# Side-chain replacements in a minibinder against ribosomal protein uL18

The target is large ribosomal subunit protein uL18 from Deinococcus radiodurans: ATATTIRRKLRTRRKVRTTTAASGRLRLSVYRSSKHIYAQIIDDSRGQTLAAASSAALKSGNKTDTAAAVGKALAAAAAEKGIKQVVFDRGSYKYHGRVKALADAAREGGLDF

The starting design is a 90-residue minibinder: SEEALKAEVGELMLAFMTLADEQRMRAGPDPDGERGMQRRFDLPDEVESGLSPARAREVLLRAMAEIAERPMSATEAADILARVFEEVRQ

Predicted structure:
């Protein structure tokens, strides 16, 4: 189980990076700590974060509501810089709960992924 | 006020993450980066909860000043934060 899980994580990350390089799209990367959720839009070709948001800088209700607020804040910051198309990089996180709430809100805010 | 300091600490936690990740990307490939990335994200939680807002602010600013000086791995950035955290806790 552990070895299989690790292989799946490595394949997912390689696929995401290959897709962003081939398409020229920016990467929306998500990380969770025990207390907070963080999201960035990264230009891998420059090694530069173009937009970022986190629950460390804002709160909005429960953790799921806060994750949605982070997604909305990220989309707003992206819009200010003319960023629309990204590739969603959830890493090893499953697409549900706070990660899904962030992603759904980012899409509602105008990000295409 | 204490509320203003807490809000500033939150902004500094985001700034730390952004800066450390940029310096990691400039340092090139890092095969151990996942462990360093995890620690780098978990340590700011410890700083936030383990110190007053004023002292957490001090730790984050000092760590970022060091990290800004050169490219480095996620492990190196986490080590800097951990050291500064220990120094301020004493």
């Amino acid at each position: 189980a552990t070895a299989t899980t690790i292989r799946r994580k490595l394949r997912t990350r390689r696929k995401v990076r290959t897709t962003t390089a081939a398409s020229g799209r920016l990467r929306l990367s998500v990380y969770r700590s025990s207390k907070h959720i963080y999201a960035q839009i990264i230009d891998d070709s420059r090694g530069q974060t173009l937009a970022a948001a986190s629950s460390a800088a804002l709160k909005s209700g429960n953790k799921t509501d806060t994750a949605a607020a982070v997604g909305k804040a990220l989309a707003a910051a992206a819009a200010e810089k003319g960023i629309k198309q990204v590739v969603f990089d959830r890493g090893s996180y499953k697409y549900h709960g706070r990660v899904k709430a962030l992603a759904d809100a980012a899409r509602e805010g105008g990000l295409d992924f | 006020s204490e509320e203003a300091l807490k809000a500033e600490v939150g902004e500094l936690m985001l700034a730390f993450m952004t800066l450390a990740d940029e310096q990691r990307m400039r340092a090139g490939p890092d095969p151990d980066g996942e462990r360093g990335m995890q620690r780098r994200f978990d340590l700011p939680d410890e700083v936030e909860s383990g110190l007053s807002p004023a002292r957490a602010r001090e730790v984050l600013l000092r760590a970022m000043a060091e990290i800004a000086e050169r490219p480095m791995s996620a492990t190196e950035a986490a080590d800097i934060l951990a050291r500064v955290f220990e120094e301020v806790r004493q």

The site is a set of strands bordered by loops and a helix. Binder helix 1 runs from target A56 and A57 across strand residues including Y38, Q40, I42, T49 and A52, while helix 2 meets target Y31 and the S33 to H36 loop. All structures and outcomes here are computed, and none is measured.

1. The mutant is T18->I + D21->Q. In helix 1, T18 rests on target T49 and D21 hydrogen-bonds to target Q40. It scores above the starting design and becomes the template, the design that further replacements build on. The pose shifts, with I18 covering target T49 and A52, and Q21 lying against target Q40 and I42. Broader packing on this partly nonpolar surface probably helps, though the two contributions cannot be separated.

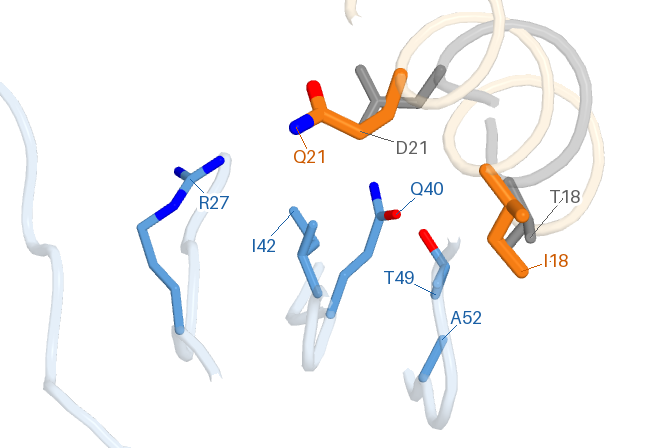
T18->I + D21->Q, with old side chains gray, new ones orange, and target R27, Q40, I42, T49 and A52 blue. Dashes in these pictures mark polar contacts in a single prediction; the text follows the consensus of the predictions, so the two can differ.

2. Next is G10->W + E22->Q + F41->H. G10 grazes target A56 and A57, E22 contacts target Q48 and hydrogen-bonds to the T49 backbone, and F41 touches target S33 while its backbone bonds to Y31. The modelled interaction gets much weaker. W10 reaches target H36, Y38 and A56, but Q22 and H41 hardly engage, and binder L14 leaves target A52 and A53. The tryptophan may be displacing helix 1.

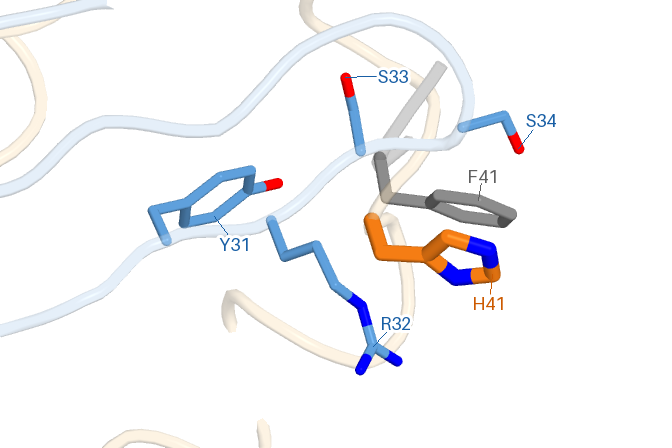
F41->H with target Y31, R32, S33 and S34.

3. G10->F + E22->L + F41->S changes the same residues, which face target A56, T49 and Y31 respectively. This mutant scores far below the template. No reliable pose emerges, so there are no contacts to explain the drop.

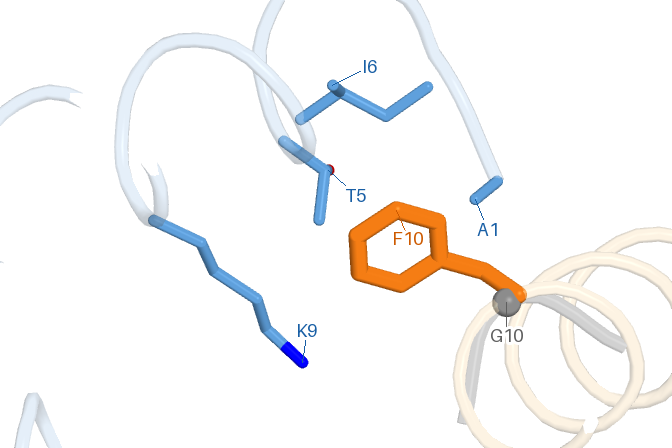
G10->F, with the old binder overlaid on the new pose, and target A1, T5, I6 and K9.

4. G10->A + M25->Q replaces the glycine near target A56 and a methionine lying on target I42, D44 and G47. The pair is computed to be unfavorable. A10 settles against target A56 and A57, while Q25 hydrogen-bonds to target D44 but gives up I42. New hydrogen bonds may not repay lost nonpolar packing, since polar groups must shed water to form them, but the alanine could also be responsible.

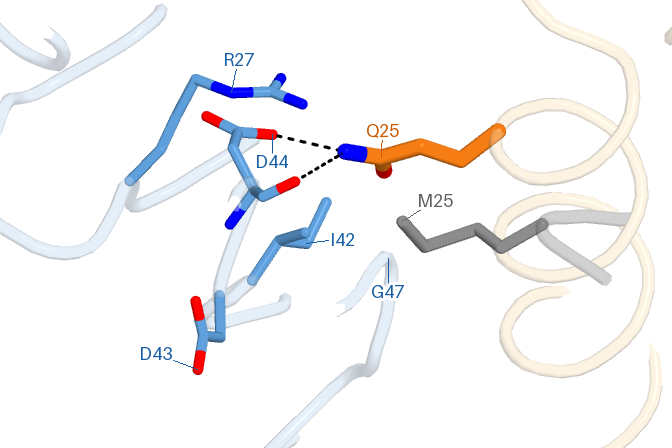
M25->Q with target R27, I42, D44 and G47.

5. F41->A + P44->L + S49->D alters helix 2. F41 contacts target Y31 and S33, while P44 and S49 only brush target Y38 and K35 respectively. The modelled interaction gets stronger, and this becomes the template. A41 makes little contact, but L44 packs against target Y38 and D49 forms a salt bridge with target K35. Leucine suits an aromatic neighbor, and removing proline may steady the helix, although no single replacement can take the credit.

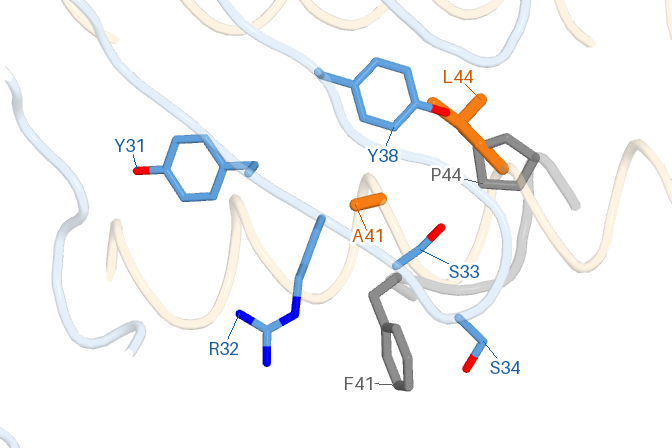
F41->A + P44->L with target Y31, R32, S33 and Y38.

6. In M25->Y + E48->S, the outgoing methionine touches target I42 and G47, and the glutamate forms a salt bridge with target K35 and a hydrogen bond with H36. The mutant scores about level with the template, which stays. Y25 bonds to the backbone of target D44 and S45, while S48 has no lasting contact. A gain may offset a loss, or neither change may matter much.

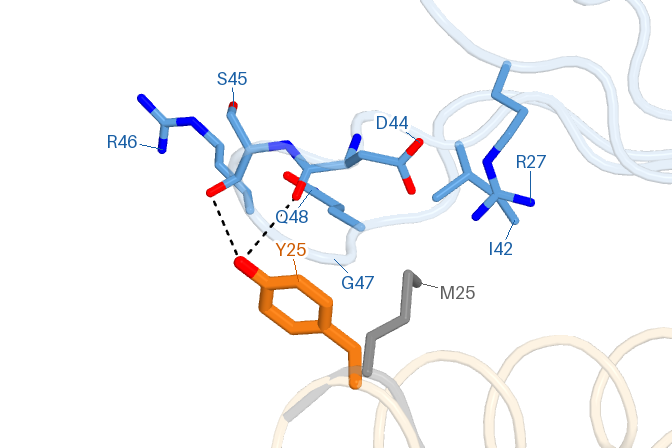
M25->Y with target I42, D44, S45, R46 and G47.

7. I18->Q + L44->W + D45->T spans both helices. I18 covers target T49 and A52, L44 meets target Y38, and D45 hydrogen-bonds to target S33 and the backbone of S34 and K35. The combination is computed to be strongly unfavorable. Its pose is too uncertain to read. Losing a carboxylate that fits the loop is a plausible cause, as are added polarity at 18 and bulk at 44.

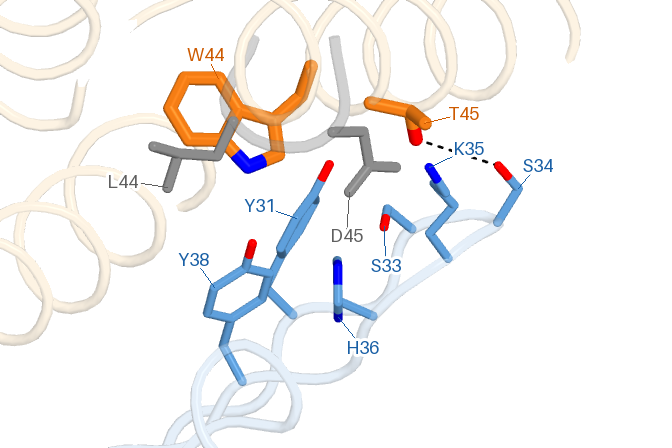
L44->W + D45->T with target Y31, Y38 and the S33 to H36 loop.

8. L14->N + M17->R replaces a leucine lying across target A52, A53 and S54 and a methionine touching target Y31 and Y38. The modelled interaction becomes far weaker. N14 hydrogen-bonds to target S54 and R17 to the target A39 backbone, but binder I18 loses target T49 and binder Q21 loses target I42. This central patch seems to prefer nonpolar cover, even when polar groups find partners.

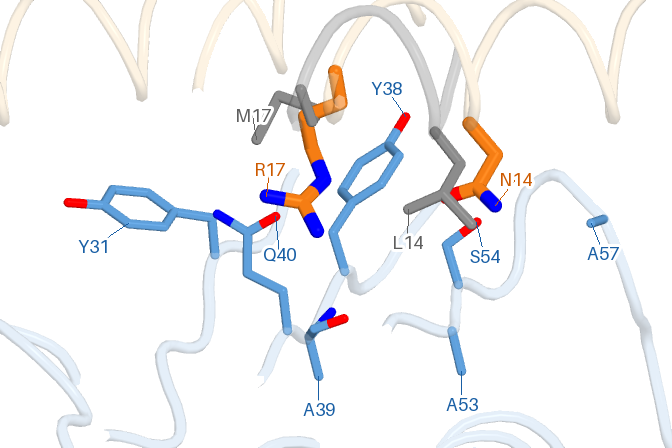
L14->N + M17->R with target Y31, Y38, A39, A53 and S54.

9. The next mutant is G10->L + M25->W + D49->Y. G10 sits near target A56, M25 rests on target I42 and G47, and D49 pairs with target K35. The modelled interaction is essentially unchanged, and the template is kept. L10 touches target A56, W25 bonds to the target D44 backbone, and Y49 lies against target K35 without a salt bridge. Position 10 can evidently hold more than glycine, and the charge at 49 looks dispensable in this combination.

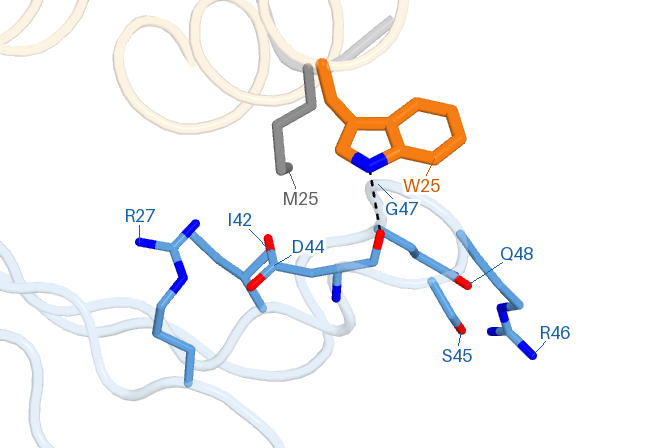
M25->W with target I42, D44, R46 and G47.

10. With L14->W + E22->Y, the outgoing residues are the leucine on target A52 to S54 and the glutamate on target Q48 and T49. The result scores far below the template. W14 finds target Y38, A52, S54 and A57, but Y22 only skims target G47. Binder M13 also loses target A56, and binder I18 loses target T49. The large ring may prop the helix away from the strands, though the tyrosine could share the blame.

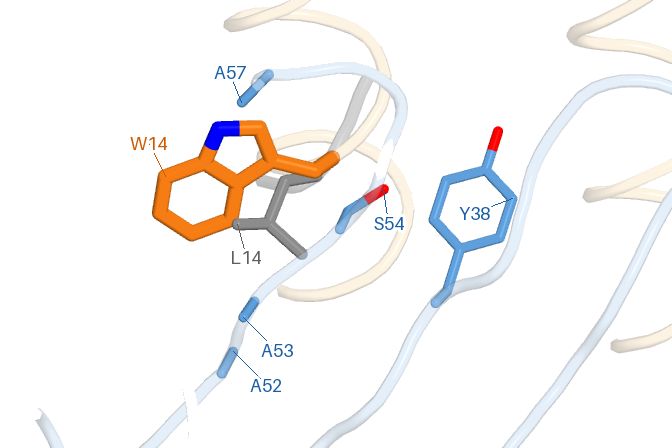
L14->W with target Y38, A52, A53, S54 and A57.

11. R40->I + E69->R changes residues in helices 2 and 3, neither in regular contact with the target. The pair is computed to be favorable and gives the new template. I40 and R69 make no stable contact either. Elsewhere, binder I18 gains target Q40, and binder E34 loses target K9 and R13. The contacts do not explain the improvement, which may be indirect.

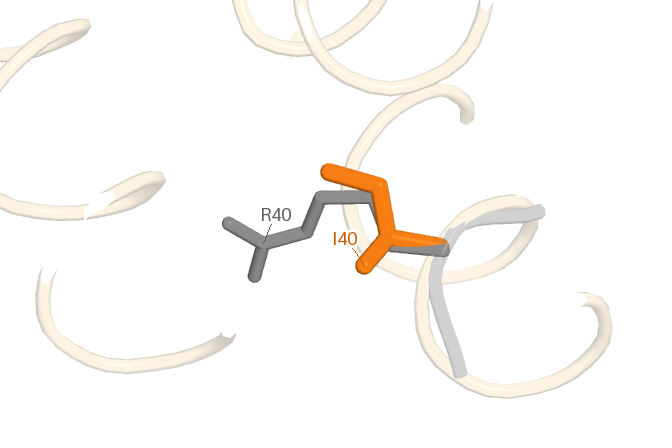
R40->I, with no target residue close enough to draw.

12. In E11->Q + E22->Q, E11 starts at the fringe of target A56 and A57, and E22 holds target Q48 and the T49 backbone. The change is computed to be roughly neutral and is not carried forward. Q11 hydrogen-bonds to the target A57 backbone, while Q22 loses the bond to target T49. Unless Q11 compensates, this suggests that E22->Q alone does not account for mutant 2.

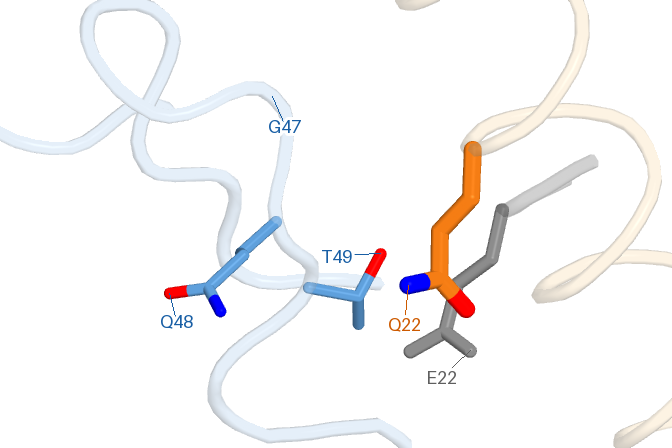
E22->Q with target G47, Q48 and T49.

13. A7->R + M13->K replaces an alanine with no regular target partner and a methionine on target A56. It scores about the same as the template, which remains in place. K13 keeps target A56 and hydrogen-bonds to target H36, while R7 comes close to target K59. Lysine's long hydrocarbon stem probably stands in for methionine, and repulsion at R7 may cancel any gain.

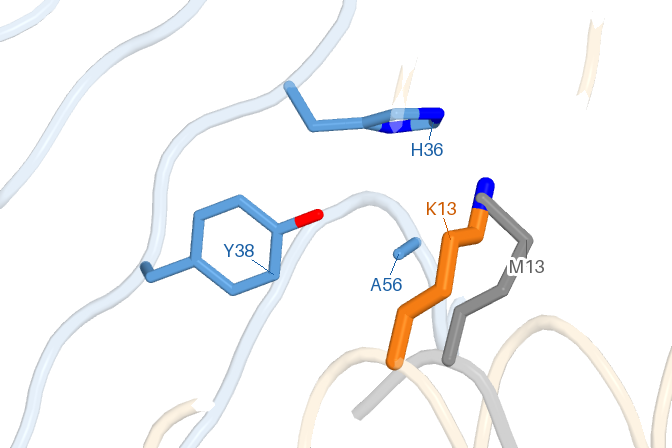
M13->K with target H36, Y38 and A56.

14. The replacements are E11->R + R35->E + L44->M. E11 grazes target A56 and A57, R35 has no consistent contact, and L44 sits on target Y38. The modelled interaction hardly changes, so the template stands. R11 remains peripheral, E35 forms a salt bridge with target R8, and M44 keeps target Y38. Methionine appears to substitute for leucine, while the added salt bridge brings no evident net benefit.

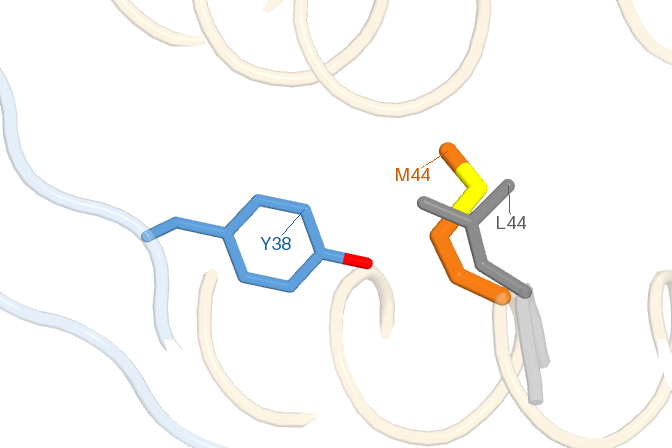
L44->M with target Y38.

The best design is mutant 11, which scores far above the start and has a confidently predicted interface. It carries T18->I + D21->Q + R40->I + F41->A + P44->L + S49->D + E69->R: SEEALKAEVGELMLAFMILAQEQRMRAGPDPDGERGMQRIADLLDEVEDGLSPARAREVLLRAMAEIARRPMSATEAADILARVFEEVRQ

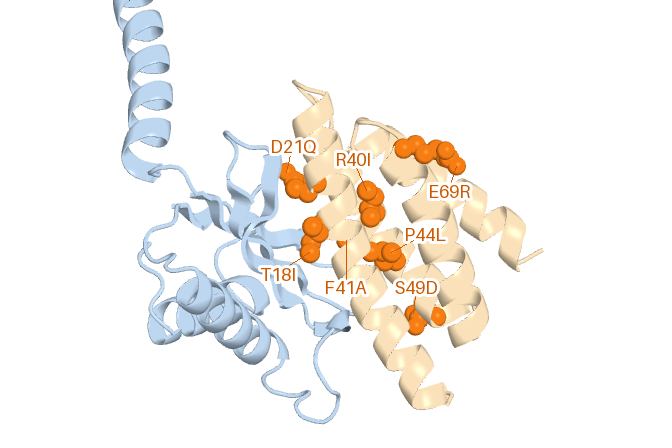
The final complex, with the target pale blue, the binder pale orange, and side chains that differ from the start as orange spheres.

On binder helix 1, the predictions favor medium-sized nonpolar side chains over the target's strands: L14 on target A52 to S54, M17 on target Y31 and Y38, and I18 on target T49 and A52, with neutral Q21 over target Q40 and I42. On helix 2 they favor alanine at 41, leucine or methionine at 44 against target Y38, and D45 bonded to the target's S33 to K35 loop. Binder E48 and D49 complement target K35, but appear replaceable, as do M13 and M25.

The predictions argue against combinations that put polar residues at binder positions 14, 17 and 18, aromatics at 10, 14 or 44, or threonine in place of D45. All of this comes from grouped replacements, so the preference at any one position is an inference. Extra hydrogen bonds or salt bridges are not enough to improve predicted binding, particularly when the central packing suffers.